The target was Transposase IS200-like domain-containing protein.

Target sequence: MVGDIYHICNRGIRKEKIFDRDSDYFRFVLNLYRLNNKGESLRMNQHRKFINSFPEQDKIVEILKWTLLPNHYHLLLYEKVDGGVLEFVKRLGNSFTKYINIKRETSGYLFQNSARIIQIKNNRHFLYIPFYIDLNLLDLIYSKDEHKKMNIKKSLNFFKNYKWSSFRDYFGDQTSPFSKIINKDLFYEFFDTNQEDYHEELCEFLKGEEYKTLKNELIKDKLVDVAG

Starting minibinder sequence: MPEMLSIVFAVVDQDGEDVEVQEFQIGDNRAILGVFQDDKYRVYLIQRNGDSYSVKLLSTTDDKKEWEKKIEEFDEKYVKSEQ

Modelled complex:
């Protein structure tokens, strides 16, 4: 429904990579921008004079967070128009599958299933889902067995420099080139927080047992995928 | 001051879905951008000059393998040589 927030994830068929190289990640991020409008995709041929700005769009969702990993992705979306989340996710899957198939000279499905679309309910788990989306990045640095030994400062520094996540838009020293894709103000308003408090809460979350407990609860409720 | 990745984004975004495939190699002030569009494989040099940039066509071919080789060749010549 309009005003609700959803966690979206999908993964490659047989857990295979959906992104082979930076240009594939880049295309997905471009699609996050281009496909978020009420009508058809924007015709950008007429805007070539303004190379470093994103024109205003009649959006169907607000994007609060995004994280791209080699074989899956996560989104946090606010529904701006009726049916907007389902439509946006459908557009993303169809467009990216077409791109990858053309590029790889293949046909058929890229993703294992339809994307998982999970409404975030108003309860204690609400605050931890943004952290979970960000902390999927730990799998790029550590094996699952090594998470207990993680260096928090090293991990956060890696996340701040990872190009293919919105993490650096929230915590990095500079605005990333993709910052206009997300609505940070809506994120902070919805979670009743700010950059400094959110950072402190993330650090406390990483120090405690809460990450493990939340992950198990999300898996148990089929809200996230278990296997890498 | 835009990163080179932001400039590549803007260049690809100008033609939108007409760019069926893109590949790139990105350095500090230069990028090699390969595209497949209108049944042609092209390679461009993008160079940042402060707050502006230039785009120069380096090659056009019908052959994907030649295109891939040209991207590597121009990356070595223009991007890796600067770093």
């Amino acid at each position: 429904m309009v005003g609700d927030i959803y966690h979206i994830c999908n993964r490659g068929i047989r857990k295979e990579k959906i992104f082979d190289r930076d240009s594939d990640y880049f295309r997905f991020v471009l699609n996050l921008y281009r496909l978020n409008n009420k009508g058809e995709s924007l015709r950008m041929n007429q805007h070539r004079k303004f190379i470093n700005s994103f024109p205003e769009q009649d959006k169907i969702v607000e994007i609060l967070k995004w994280t791209l990993l080699p074989n899956h992705y996560h989104l946090l979306l606010y529904e701006k128009v009726d049916g907007g989340v389902l439509e946006f996710v459908k557009r993303l899957g169809n467009s990216f599958t077409k791109y990858i198939n053309i590029k790889r000279e293949t046909s058929g499905y890229l993703f294992q299933n339809s994307a998982r679309i999970i409404q975030i309910k108003n309860n204690r788990h609400f605050l931890y889902i943004p952290f979970y989306i960000d902390l999927n990045l730990l799998d790029l640095i550590y094996s699952k067995d090594e998470h207990k030994k993680m260096n928090i400062k090293k991990s956060l520094n890696f996340f701040k420099n990872y190009k293919w996540s919105s993490f650096r838009d929230y915590f990095g020293d500079q605005t990333s080139p993709f910052s206009k894709i997300i609505n940070k103000d809506l994120f902070y308003e919805f979670f009743d927080t700010n950059q400094e408090d959110y950072h402190e809460e993330l650090c406390e979350f990483l120090k405690g047992e809460e990450y493990k407990t939340l992950k198990n609860e999300l898996i148990k409720d089929k809200l996230v995928d278990v296997a890498g | 001051m835009p990163e080179m990745l932001s400039i590549v984004f803007a260049v690809v975004d100008q033609d939108g879905e007409d760019v069926e495939v893109q590949e790139f190699q990105i350095g500090d002030n230069r990028a090699i951008l390969g595209v497949f569009q209108d049944d042609k494989y092209r390679v461009y040099l993008i160079q940042r000059n402060g707050d502006s940039y230039s785009v120069k066509l380096l090659s056009t071919t019908d052959d994907k393998k030649e295109w891939e080789k040209k991207i590597e060749e121009f990356d070595e010549k223009y991007v890796k040589s600067e770093q």

All structures and binding effects were computed rather than measured, so experiments might show otherwise.

Per the predictions, the binder edit Asp15Asn appeared to compromise binding severely. Asp15, in helix 1, had made no stable contact with the target, and the variant could not be placed reliably. The contacts did not explain so large a loss. The starting design remained the parent, the running best on which each variant was built.

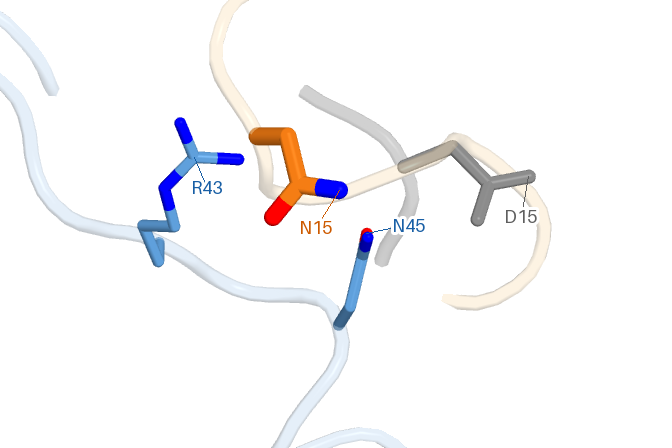
Asp15Asn overlaid on the parent's pose, with the old side chain in gray, the new one in orange and target Arg43 and Asn45 in blue. In every panel, a dashed line is a polar contact in that particular model; only those that persist from model to model count as bonds in the text.

The Gln14Lys/Val21Asp/Asp51Asn variant was predicted to bind far worse and had no dependable pose. In the parent, Gln14 of helix 1 lay against target Arg48, Val21 of strand 1 against target Ile102 and Lys103, and loop residue Asp51 had no lasting partner. A lysine near arginine or a carboxylate against isoleucine could each have been unfavorable, but the edits were not separated.

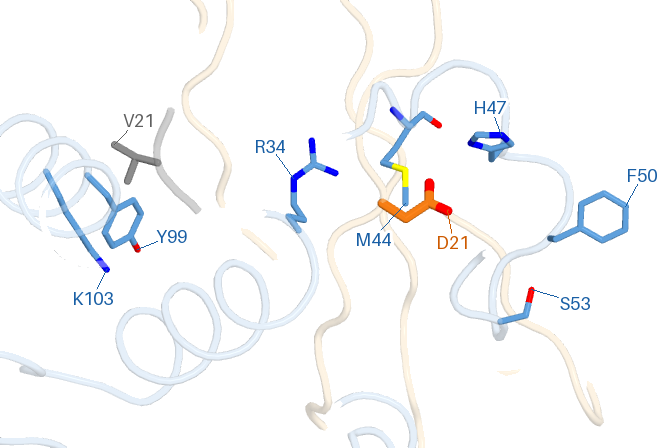
Val21Asp overlaid on the parent's pose, with target residues including Tyr99 and Lys103.

Asp13Leu/Tyr53Phe amounted to an upgrade in predicted binding and became the parent. Asp13, in helix 1, had rested against target Leu30 and Tyr33 and formed a salt bridge with Arg34. Leucine gave up the salt bridge but touched all three residues and also reached target Met44, Phe54 and Pro55. On strand 4, Phe53 met target Lys49 and Phe50, where tyrosine had made no stable contact. Leucine probably suited its largely hydrophobic surroundings better than aspartate, although either edit could have contributed.

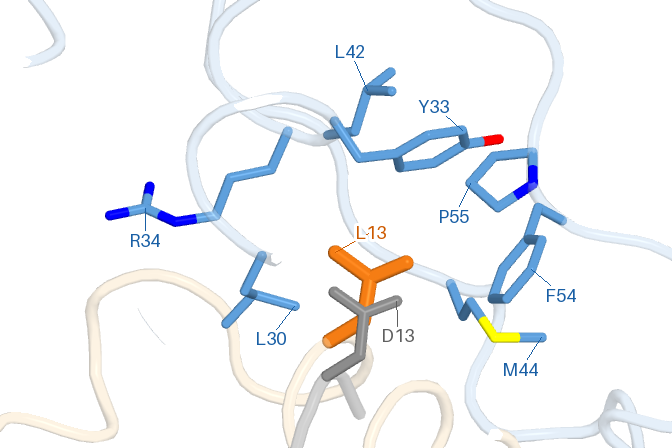
Asp13Leu among target Leu30, Tyr33, Arg34, Leu42, Met44, Phe54 and Pro55.

When introduced into this parent, Ala10Glu/Val19Tyr impaired modelled binding. Position 10, in helix 1, shifted from target Phe50 to Ile51, while loop position 19 kept its backbone hydrogen bond to target Arg27. Binder Asp15 and Asp18 formed new salt bridges, but Asp18 lost its bridge to target Arg43, Leu13 left target Pro55, and Gln22 lost a hydrogen bond to the backbone of target Ser23. Placing a charge against isoleucine may have been part of the cost.

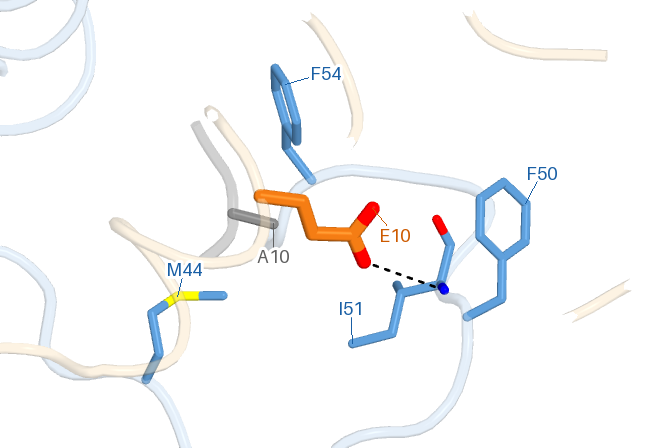
Ala10Glu with target Met44, Phe50, Ile51 and Phe54.

The Asp15Asn form of the same parent was expected to grip the target less tightly. Neither side chain engaged the target steadily. Some contacts appeared elsewhere, including a salt bridge from binder Glu20 to target Arg27, but binder Val19, Val21 and Gln22 lost interactions with target Arg27, Lys103 and Ser23, respectively. The effect seemed to be indirect.

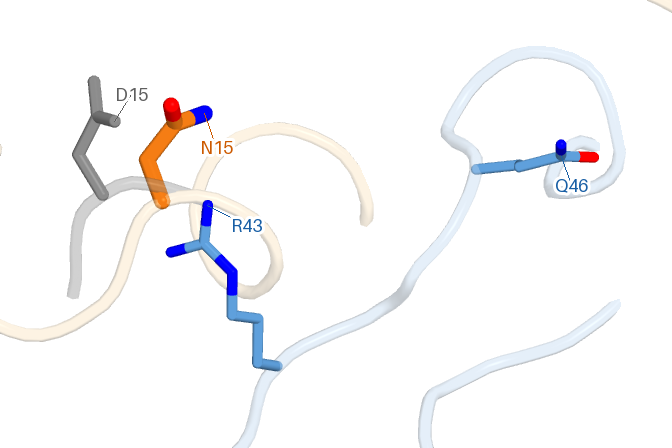
Asp15Asn with target Arg43 and Gln46.

In the calculations, Glu3Ala/Glu20Leu/Phe24Asn appeared to weaken binding greatly, leaving no reliable pose. Loop residue Glu3 had touched target Pro177. On strand 1, Glu20 had only grazed the target, whereas Phe24 had lain against target Asp22, Ser23 and Phe26. Exchanging that aromatic ring for a small polar amide was a plausible cause, though it was not tested alone.

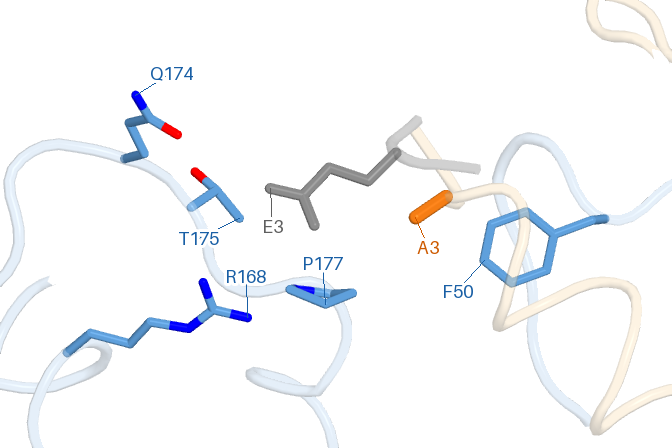
Glu3Ala overlaid on the parent's pose, with target residues including Arg168 and Pro177.

The Asp15Asn/Glu17Pro/Phe53Tyr variant bound better in the model and was carried forward. Asn15 formed a hydrogen bond to target Arg48 that aspartate had lacked. In the following loop, Pro17 rested against target Ser41, to which glutamate had hydrogen-bonded. The restored Tyr53 traded contacts with target Lys49 and Phe50 for Arg48 and Ile51, including a hydrogen bond to the Arg48 backbone. Because Asp15Asn alone had twice been unfavorable, the gain probably depended on its companions, perhaps through a stiffer loop or the tyrosine hydroxyl.

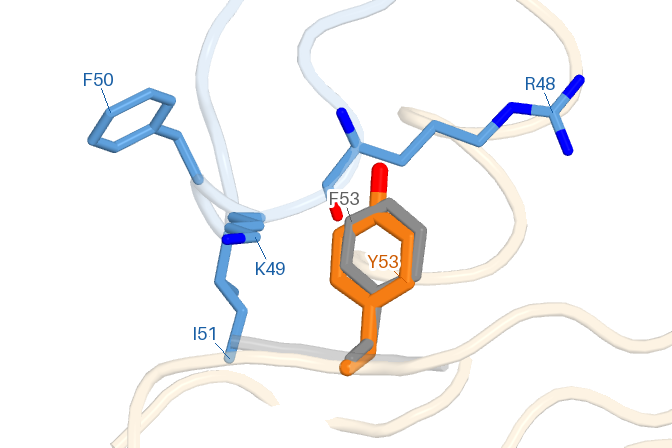
Phe53Tyr with target Arg48, Lys49, Phe50 and Ile51.

Leu13Trp represented a downgrade in computed binding. Tryptophan retained leucine's contacts with target Leu30, Tyr33 and Phe54, added Arg34, Leu42 and Met44, and lost Pro55. Its wider reach did not pay off, which suggested that the bulky indole fitted this patch less well than leucine.

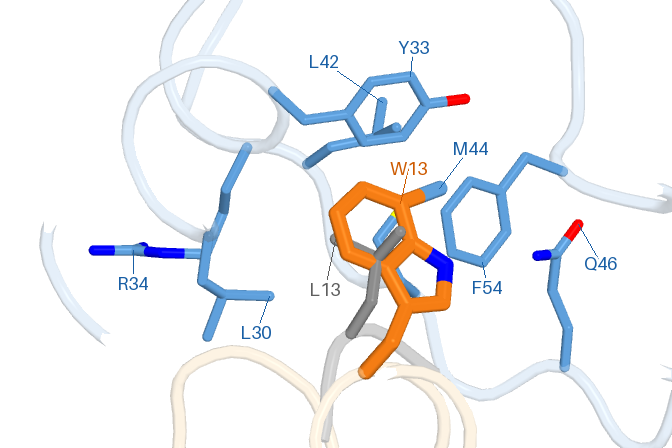
Leu13Trp among target residues including Leu30, Tyr33, Arg34, Leu42, Met44 and Phe54.

Introducing Glu3Gln/Glu20Phe/Glu23Arg sharply impaired predicted binding, and no trustworthy pose emerged. In the parent, Glu3 had brushed target Pro177, and Glu20 had contacted target Arg27 and Ile102. Glu23, on strand 1, had formed salt bridges with target Arg21 and Lys103 and a hydrogen bond to Ser23. Reversing its charge beside two basic residues was likely unfavorable, although the other edits may have added to the loss.

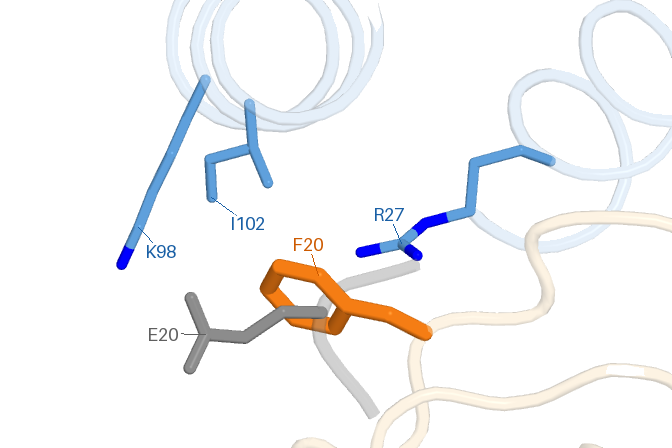
Glu20Phe with target Arg27, Lys98 and Ile102.

The Val55Glu form was predicted to grip the target more tightly and became the parent. Val55, on strand 4, had no lasting target contact, while glutamate lightly touched target Lys49. Binder Asp51 also gained a backbone-to-backbone hydrogen bond with target Ile51. Attraction between the new carboxylate and this basic target loop may have helped draw the surfaces together.

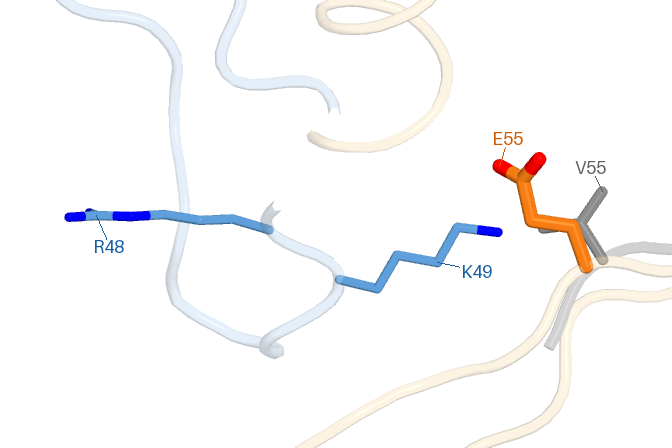
Val55Glu with target Arg48 and Lys49.

According to the model, Leu5Tyr appeared to compromise binding. Leu5, in helix 1, had nestled against target Phe26, Pro177 and Phe178. Tyrosine kept the first two but met target Lys163 in place of Phe178. The longer, more polar side chain probably matched this hydrophobic cluster less well.

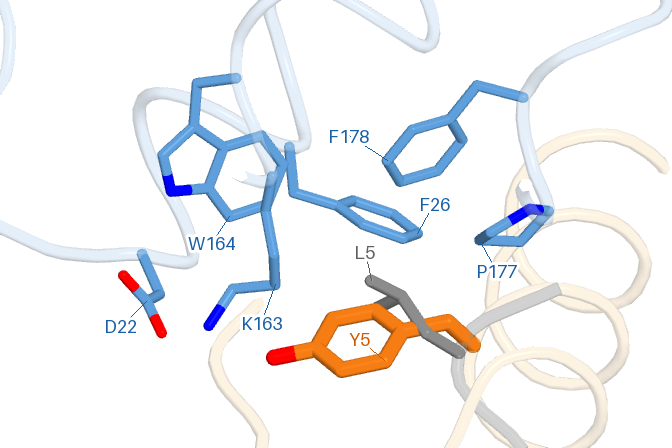
Leu5Tyr with target Asp22, Phe26, Lys163, Trp164, Pro177 and Phe178.

The Gln22Ile/Ser52Tyr variant was computed to bind far worse. Gln22, on strand 1, had lain against target Phe26 and Arg27 and hydrogen-bonded to Arg27 and the Ser23 backbone. Isoleucine still touched Phe26 and bonded to Ser23 through its own backbone, but lost Arg27. Position 52, on strand 4, contacted target Phe50 with either side chain. Removal of the glutamine amide offered the more visible explanation, though a cost from the larger Tyr52 could not be excluded.

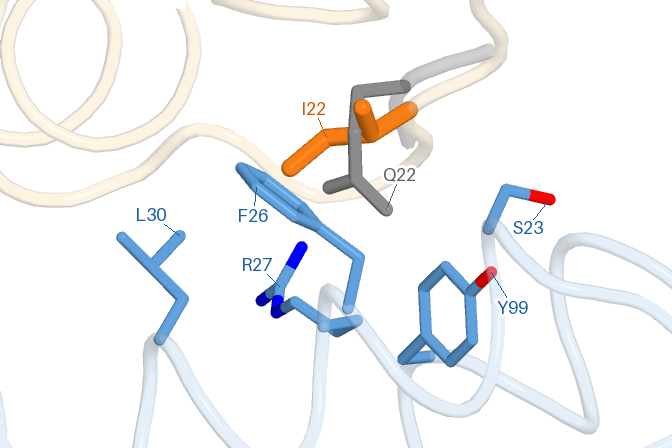
Gln22Ile with target Ser23, Phe26, Arg27, Leu30 and Tyr99.

Leu13Phe/Glu23Lys/Ser52Glu was a large downgrade in predicted binding. Phe13 touched the same target residues as leucine. Lys23, however, lost the salt bridges to target Arg21 and Lys103 and only skimmed Ser23, while Glu52 lost target Phe50. Charge reversal at binder position 23 was again a likely contributor, and again it was not isolated.

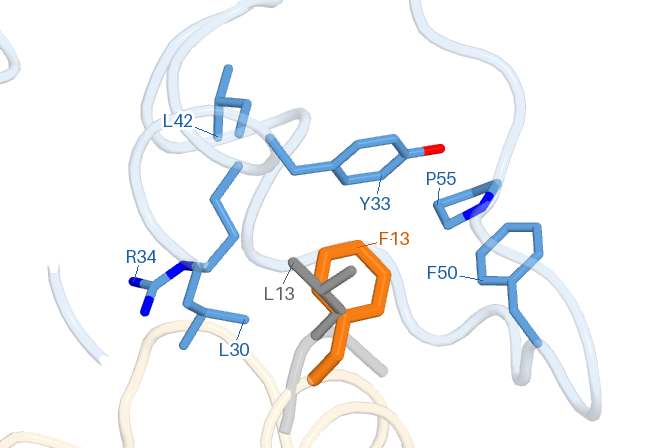
Leu13Phe among target Leu30, Tyr33, Arg34, Leu42, Phe50 and Pro55.

When placed in the parent, Gly16Phe improved modelled binding, and the edit was kept. In the loop after helix 1, glycine had grazed target Met44, and phenylalanine made similarly faint contact with target Arg27. Elsewhere, binder Phe9 gained target Ile181, Ala10 gained target Ile51, and Gln14 hydrogen-bonded to the backbone of target Phe50, while Leu13 lost target Arg34. The benefit may have come from a changed loop that reseated the helix, rather than from the ring's own contacts.

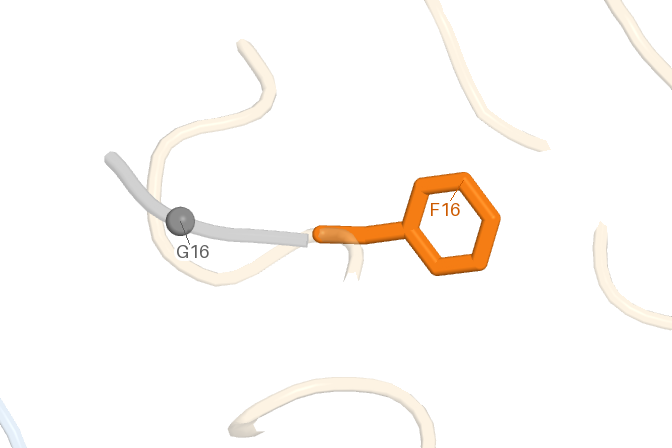
Gly16Phe, with the previous binder overlaid on the new pose.

The Pro2Val/Leu5Val/Leu13Glu form was expected to hold the target far less tightly, and it adopted a different pose. Position 2, in the N-terminal loop, lost target Ile51. Val5 lost target Phe26 and Phe178 and scarcely reached Pro177. Glu13 lay against target Lys49 instead of Leu30, Tyr33, Phe54 and Pro55. Shortening one hydrophobic anchor and charging another probably helped dislodge helix 1.

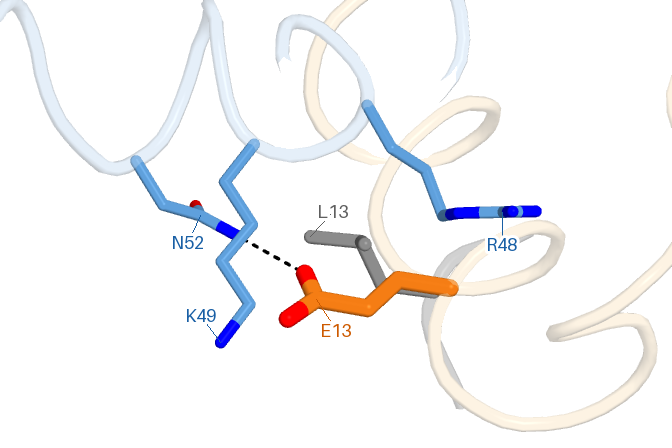
Leu13Glu, with the previous binder overlaid on the new pose, beside target Arg48, Lys49 and Asn52.

The best design overall was the Gly16Phe variant, which carried Asp13Leu/Asp15Asn/Gly16Phe/Glu17Pro/Val55Glu relative to the start. Its predicted binding was far better than that of the starting design, and its interface was modelled with confidence.

Final sequence: MPEMLSIVFAVVLQNFPDVEVQEFQIGDNRAILGVFQDDKYRVYLIQRNGDSYSEKLLSTTDDKKEWEKKIEEFDEKYVKSEQ

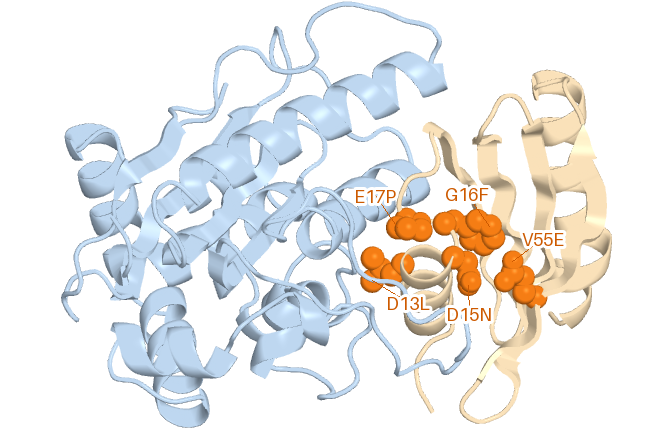
The final complex, with the target in pale blue, the binder in pale orange and side chains that differ from the start as orange spheres.

Taken together, the predictions favored a hydrophobic face on binder helix 1, made of Leu5, Val8, Phe9, Val12 and Leu13, against target Phe26, Leu30, Tyr33, Phe54 and Phe178. Leucine was preferred to tyrosine at position 5 and to tryptophan at position 13. On strand 1, the favored designs kept nonpolar Val21 and Phe24, a glutamine at 22 to hydrogen-bond with target Arg27, and an acid at 23 to pair with target Arg21 and Lys103, although these positions were changed only in combination with others. The predictions also favored Glu55, which formed a salt bridge with target Lys49 in the final design, and phenylalanine over glycine at loop position 16. They disfavored Asp15Asn on its own, along with variants that put a charge on hydrophobic contacts at binder positions 10, 13 or 21, removed the amide at 22 or the ring at 24, or made position 23 basic.